# Side-chain changes in a minibinder against an actinomycete 8-oxo-dGTP diphosphatase

## The starting design

The starting design was a 75-residue minibinder directed at an 8-oxo-dGTP diphosphatase from Actinomycetes. All structures and effects described here were computed for the binding interface, not measured.

Target sequence: MHVVVTGALVENGAVLLVHRSPTRRAYPDLWDLPGGHVEAGESELEALAREMREELGVHIVAECASRLGDLRAGSGADAVHLGVWHVGDWVGSPTNRAPDEHDDIAWVGIGELDDLPLVHDGMAALVRSLPEPDRRPRRDEARTAASPSGPEIPGLDGSTAA

Starting binder sequence: MKSRNIKGKFPDNVSVRVTLLPDEVRIIVSEDGRIVKIIKYPKDDKFKEKYGLKEDMTDEEVLERLEAHIDELLQ

Co-folded model of the target and the binder:
Amino acid sequence: MHVVVTGALVENGAVLLVHRSPTRRAYPDLWDLPGGHVEAGESELEALAREMREELGVHIVAECASRLGDLRAGSGADAVHLGVWHVGDWVGSPTNRAPDEHDDIAWVGIGELDDLPLVHDGMAALVRSLPEPDRRPRRDEARTAASPSGPEIPGLDGSTAA
Amino acid sequence: MKSRNIKGKFPDNVSVRVTLLPDEVRIIVSEDGRIVKIIKYPKDDKFKEKYGLKEDMTDEEVLERLEAHIDELLQ
Repeated sequence: MHVVVTGALVENGAVLLVHRSPTRRAYPDLWDLPGGHVEAGESELEALAREMREELGVHIVAECASRLGDLRAGSGADAVHLGVWHVGDWVGSPTNRAPDEHDDIAWVGIGELDDLPLVHDGMAALVRSLPEPDRRPRRDEARTAASPSGPEIPGLDGSTAA
Repeated sequence: MKSRNIKGKFPDNVSVRVTLLPDEVRIIVSEDGRIVKIIKYPKDDKFKEKYGLKEDMTDEEVLERLEAHIDELLQ
């Protein structure tokens, strides 16, 4: 049994996903939450903080991270226990710092998660269990006034080309 | 390889990825690091006929064919 942590960085109703490289041995070409294995001597929170630095270049605010739940992926000898965490605040702007592992990163509206080919069918439901940011103020947990939730892009639904 | 990020046709801030699933094709469009559109096409007989998809094609051949029609697929 492998133990893995994943982090749902949530801002303005969107969550940050990574696209697993086609060359990955496990689960290639699927969208996933960023994360990785818990190493010997690490807590889940310590592993989460390390993975967010390594993969995204961000420093999570530990007081704003909380565990959402658990998923199991794989079977037999390749079975994995995934600890899924909400990351409510961080310092820095996420970038793809692990291009060998992920060939893309992107923000997606939480309501659109089921429309993506995700690594685990239960992932969207866990992320959706978070309270909507628009309905609950989060200023005490994070100062994100300078961080965009995502681009304001008019007319991309087939009427406008970039 | 079951997906293709289409390169050389879109501005640098736009990413268009075609993904082959067992029963459908999904096209995911991102702008400035945000997914802005997700388009789903069932892989039924009508879709296969329209784009000339044959049962003996590899995933890579299917992706190449769909890339050639990406402007129509994005409508």

The binder presented four strands to the target. Its Gly33 and Ile35 formed backbone hydrogen bonds with target Trp107, while its Ile28, Ile35 and Ile38 gathered around target Leu116. Binder Ser3, Arg17 and Lys40 made polar contacts with target Asp29, Asp103 and Asp115, respectively. Each mutant was made from, and compared with, the best design so far, called the template.

## The N-terminus and the strands near target Trp107 and Leu116

The first mutant combined M1Y and D32E. Binder Met1 had rested on target Pro22, whereas Asp32 had no steady contact. The mutant came out level in the prediction and was not kept. Tyr1 lay against target Leu30 and Pro117 and Glu32 stayed free, suggesting that these loop positions were tolerant.

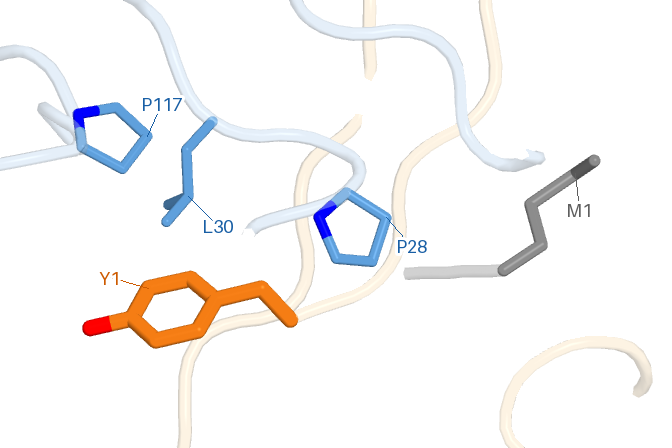
M1Y near target Pro28, Leu30 and Pro117, with the old binder laid onto the new pose (old side chain gray, new orange, target residues blue). Throughout, dashed lines are the polar contacts of just the one model drawn; only those that persist from model to model count as bonds in the text.

R34L and I35P altered the fourth strand, where Arg34 lay on target Trp107 and Ile35 touched target Trp31, Ala106, Val108 and Leu116. The pair was predicted to destabilize the complex severely. The binder adopted a different pose, with both new residues against target Tyr27. Proline lacks an amide hydrogen, so it probably broke the backbone pairing with Trp107.

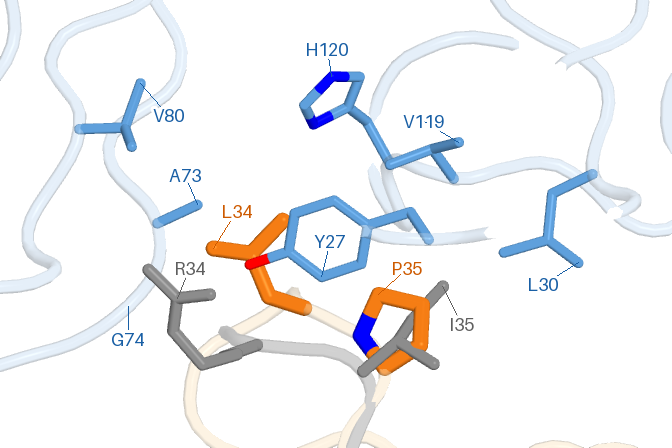
I35P and R34L near target Tyr27, Ala73 and Val119, with the old binder laid onto the new pose.

I28L was paired with R34Q, replacing an isoleucine that touched target Trp31 and Leu116 and the arginine on target Trp107. This mutant fell behind in the prediction. Leu28 kept both partners and Gln34 hydrogen-bonded to the Trp107 backbone, but binder Ile35 lost Trp31 and Leu116, and binder Ile38 lost Leu116.

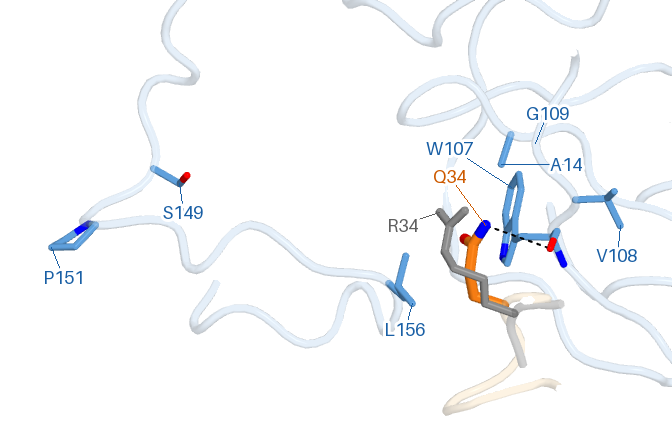
R34Q near target Trp107 and Val108.

I28L was next combined with L74M, at a helical position without steady target contact. The prediction again placed the mutant behind. Met74 stayed free, and binder Ile35 and Ile38 lost the same contacts as before. The shared Leu28 was the likely cause, its different branching perhaps disturbing its neighbors.

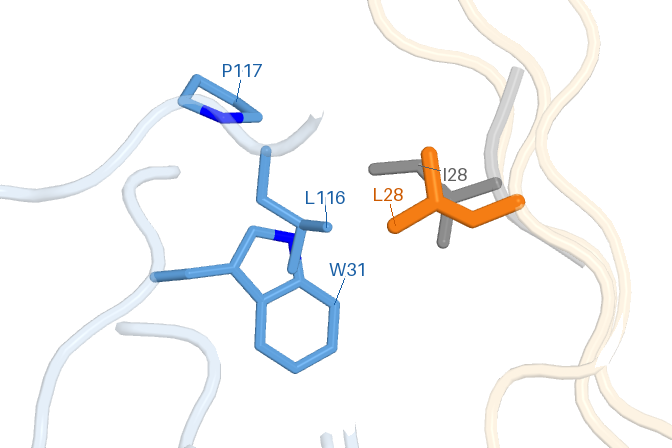
I28L beside target Trp31, Leu116 and Pro117.

E31K and K40P replaced a glutamate with no steady contact and the lysine salt-bridged to target Asp115. Predicted stability was essentially unchanged, and the template stood. The pose shifted, Lys31 grazed target Pro154, and Pro40 had no steady partner, so the salt bridge appeared dispensable.

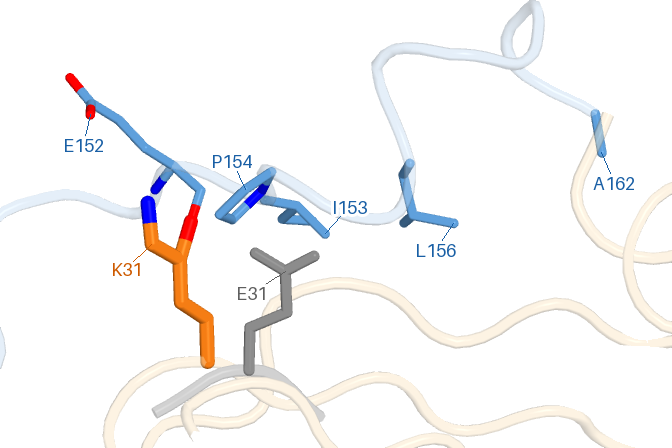
E31K near target Glu152, Ile153 and Pro154.

M1F and I28K changed the residue on target Pro22 and the one against target Trp31 and Leu116. The mutant came out far behind in the prediction, and the binder could not be placed reliably. Since position 1 had accepted an aromatic ring, a charge in the hydrophobic cluster was the likelier problem.

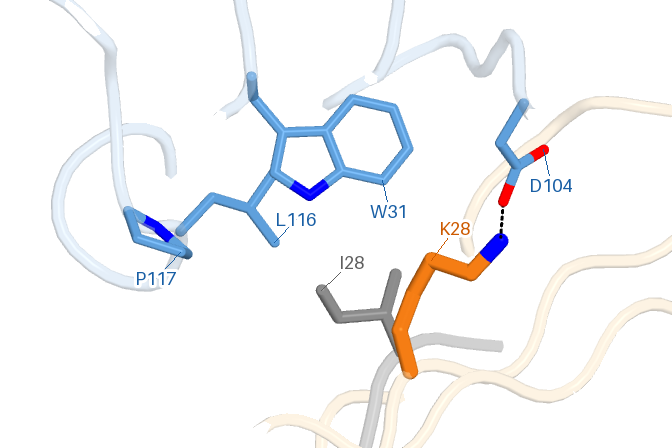
I28K with target Trp31, Leu116 and Pro117.

L21F and R34E replaced residues lying on target Pro117 and Trp107, respectively. A large destabilization was predicted. Both new side chains kept those partners in a shifted pose, so the contacts did not explain the loss.

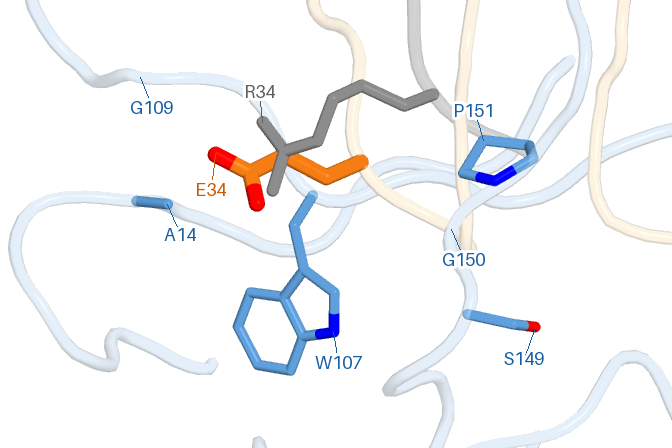
R34E near target Ala14 and Trp107.

M1P and R34Y revisited the positions touching target Pro22 and Trp107. Together they were predicted to stabilize the complex, and this mutant became the template. Pro1 only brushed target Pro22 and Asp29, while Tyr34 lay on Trp107. Aromatic packing may have helped, although neither substitution was tested alone.

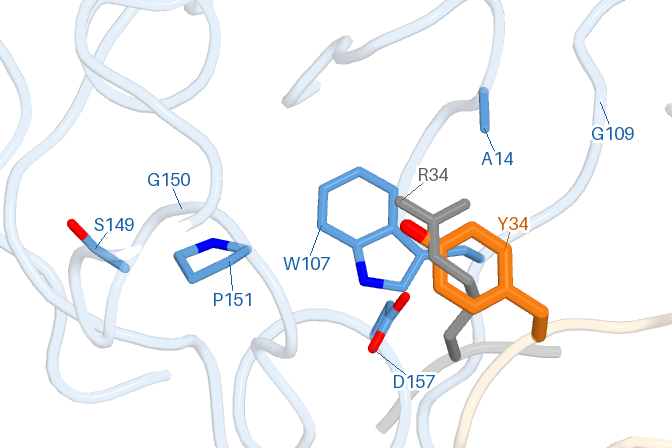
R34Y near target Trp107 and Gly109.

S30I and D32N replaced a serine that grazed target Ala106 and an aspartate with no steady contact. The prediction showed no real change, and neither was retained. Ile30 reached target Trp31 and Ala106 while Asn32 stayed free, so extra hydrophobic contact here brought no evident benefit.

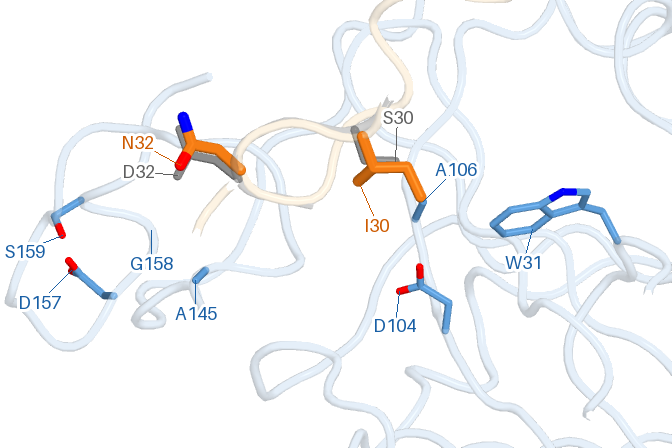
S30I and D32N near target Trp31, Asp104 and Ala106.

Y34K and I38P removed the tyrosine on target Trp107 and the isoleucine on target Asp115 and Leu116. The mutant finished far behind in the prediction. Lys34 scarcely reached Trp107, Pro38 kept only Asp115, and binder Ile35 lost Leu116. Thinner packing and a proline within the strand could both have contributed.

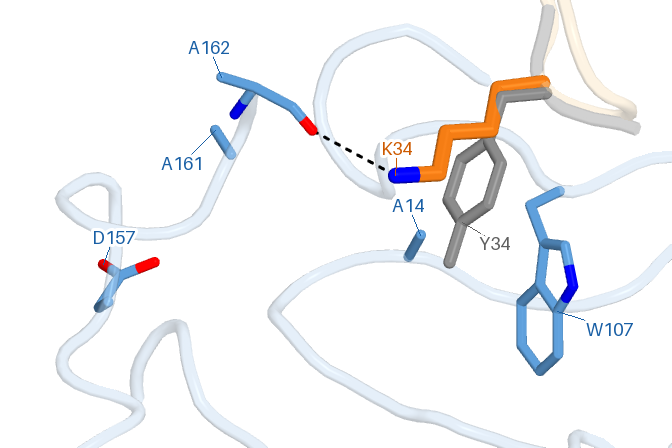
Y34K near target Ala14 and Trp107.

K2A and I35F altered Lys2, which made a backbone hydrogen bond with target Asp29, and Ile35, which sat among target Trp31, Ala106, Val108 and Leu116. They were predicted to destabilize the complex greatly. Ala2 merely grazed Asp29. Phe35 kept every partner, but binder Ser3, Ile28 and Ile38 lost packing on Asp29, Trp31 and Leu116, respectively, as though the larger ring had propped the surfaces apart.

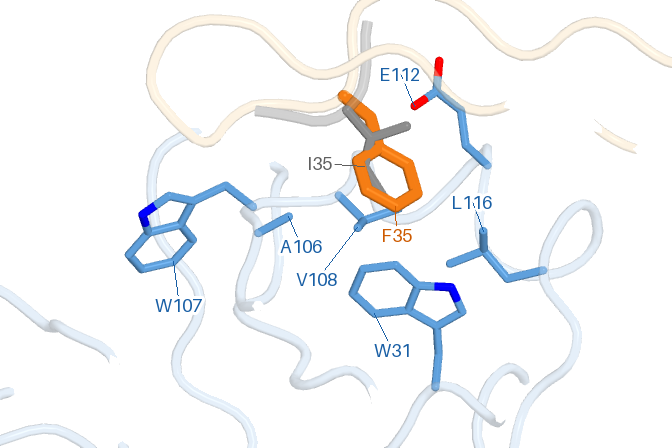
I35F among target Trp31, Ala106, Val108 and Leu116.

## The contacts around target Asp29 and the fourth strand

S3N and I38P changed the serine hydrogen-bonded to target Asp29 and the isoleucine on target Asp115 and Leu116. The prediction put this mutant far behind. Asn3 preserved the hydrogen bond, whereas Pro38 again missed Leu116, making the proline the stronger suspect.

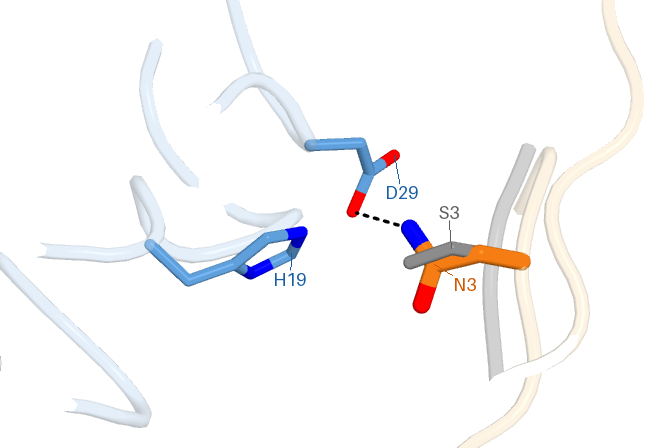
S3N beside target His19 and Asp29.

S15T accompanied Y34R. Ser15 had lightly touched target Asp104 and Ala162, and Tyr34 had covered target Trp107. The mutant was about even with the template in the prediction and was set aside. In a shifted pose, Thr15 grazed Asp104 and Arg34 lay on Trp107. Arginine's flat guanidinium group may serve much like a ring, which cautioned against crediting Tyr34 alone for the earlier gain.

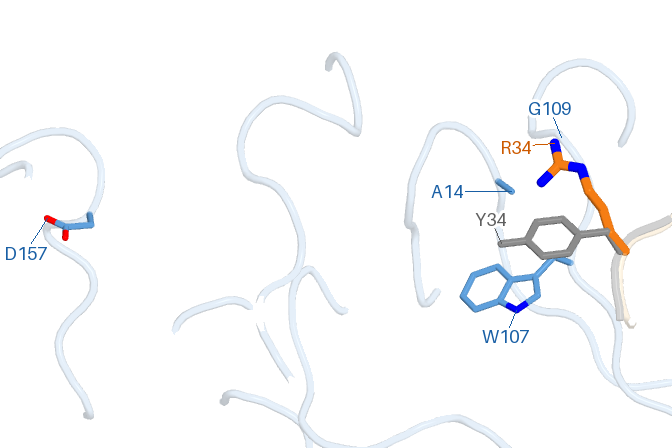
Y34R near target Trp107 and Gly109.

S3E and E31D replaced the serine bonded to target Asp29 and a glutamate without steady contact. The pair was predicted to destabilize the complex. The pose shifted, Asp31 stayed free, and Glu3 hydrogen-bonded to target His19 but sat close to Asp29. Repulsion between those carboxylates probably outweighed the new bonds, including those from binder Arg17 to target His19 and Asp104.

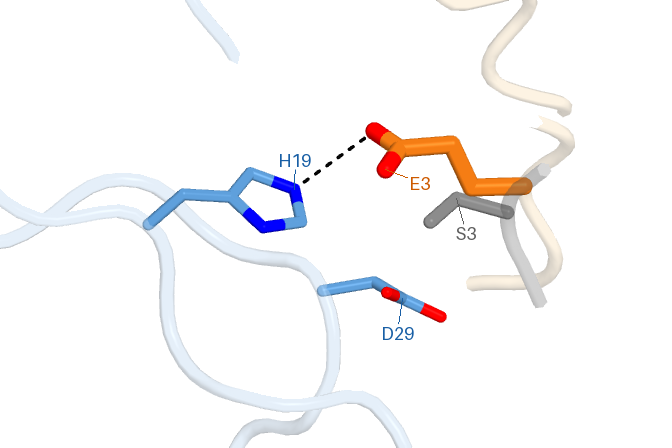
S3E beside target His19 and Asp29.

K2M and N5L changed the lysine with a backbone bond to target Asp29 and an asparagine that brushed target Asp104. The predicted effect was negligible, and the template was kept. Met2 only grazed Asp29 and Leu5 had no steady contact, suggesting that neither original contact mattered much.

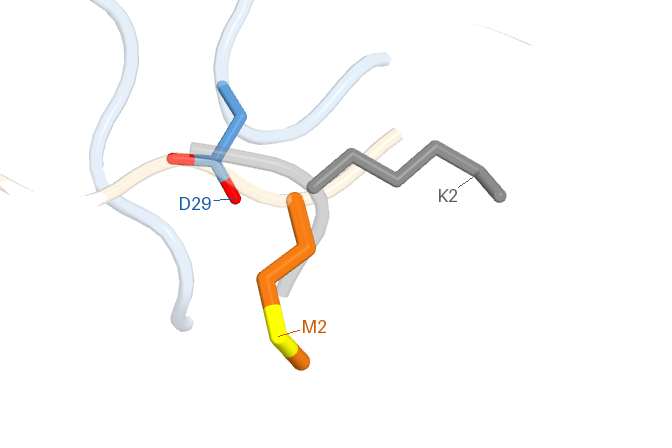
K2M beside target Asp29.

I35V and K40Y altered the isoleucine in the hydrophobic cluster and the lysine paired with target Asp115. The mutant trailed by a wide margin in the prediction. Tyr40 hydrogen-bonded to Asp115 in a shifted pose. Val35 retained the backbone pairing but packed only on target Val108, and binder Ile38 lost target Leu116. Valine, one carbon shorter, probably underfilled the site.

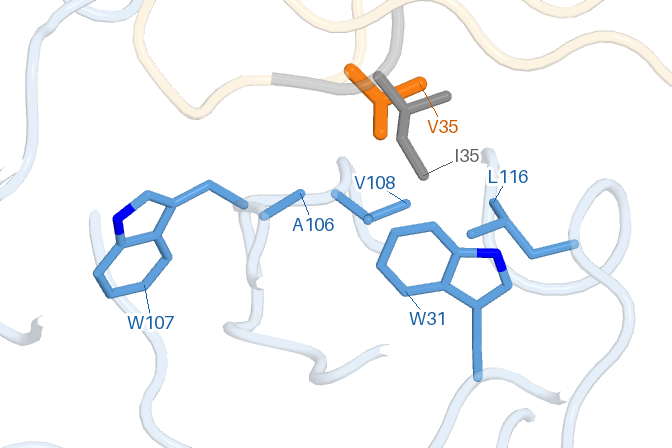
I35V among target Trp31, Ala106, Val108 and Leu116.

## The surface from target Asp29 and Asp103 to Pro117

S3D and R17K replaced the serine on target Asp29 and the arginine that lay on target His19 and salt-bridged to Asp103. The prediction left the mutant far behind, with no dependable placement. Asp3 may have repelled Asp29, and lysine may have matched the arginine's contacts poorly, but the two effects could not be separated.

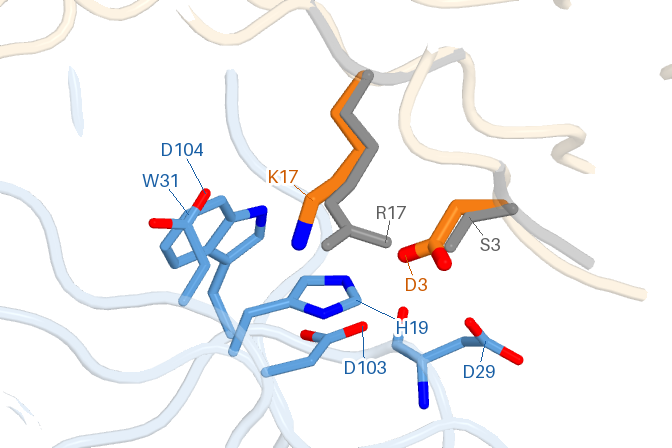
R17K and S3D near target His19, Asp29 and Asp103, with the mutant laid onto the earlier design's pose.

R26F and S30K changed an arginine hydrogen-bonded to the backbone of target Asp115 and the serine grazing target Ala106. This mutant came out ahead in the prediction and became the template. Phe26 packed on target Leu116 and Pro117. Lys30 formed a salt bridge with target Asp104, hydrogen-bonded to the Ile105 backbone and lay on Ala106. Either or both may have outweighed the packing lost between binder Ile28 and target Trp31, and between binder Lys40 and target Asp115.

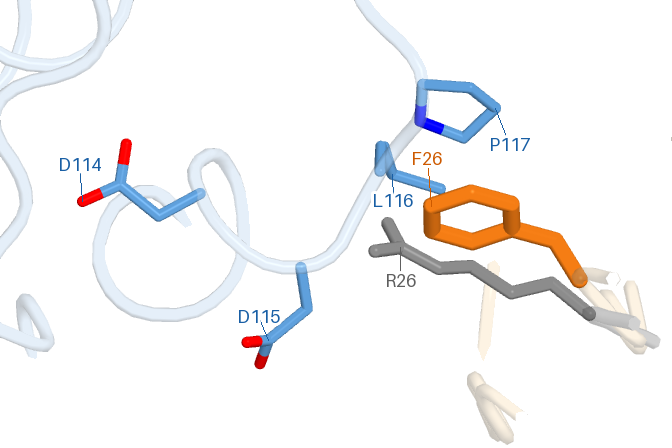
R26F near target Asp115, Leu116 and Pro117.

## What the target favors

The best design carried M1P, R26F, S30K and R34Y. It came out far ahead of the start in the prediction, with a confidently modelled interface.

Final binder sequence: PKSRNIKGKFPDNVSVRVTLLPDEVFIIVKEDGYIVKIIKYPKDDKFKEKYGLKEDMTDEEVLERLEAHIDELLQ

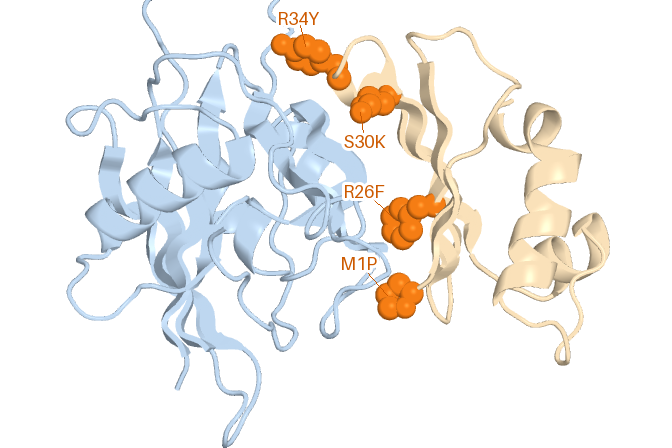
The final complex, with the target pale blue, the binder pale orange and side chains that differ from the start as orange spheres.

The predictions favored backbone pairing of binder positions 33 and 35 with target Trp107, beside a closely fitted cluster of isoleucines at 28, 35 and 38 around target Leu116. Position 34 suited a flat group, tyrosine or arginine, over Trp107. Phenylalanine at 26, covering target Leu116 and Pro117, was favored together with lysine at 30, reaching target Asp104. The other target aspartates were well served by a neutral hydrogen-bond donor at binder position 3, facing Asp29, and arginine at 17, facing Asp103. Binder positions 1 and 32 appeared permissive.

Although every substitution was tested in a pair, the predictions argued against proline at 35 or 38, a larger or smaller side chain at 35, leucine or a charge at 28, and an acidic residue at 3.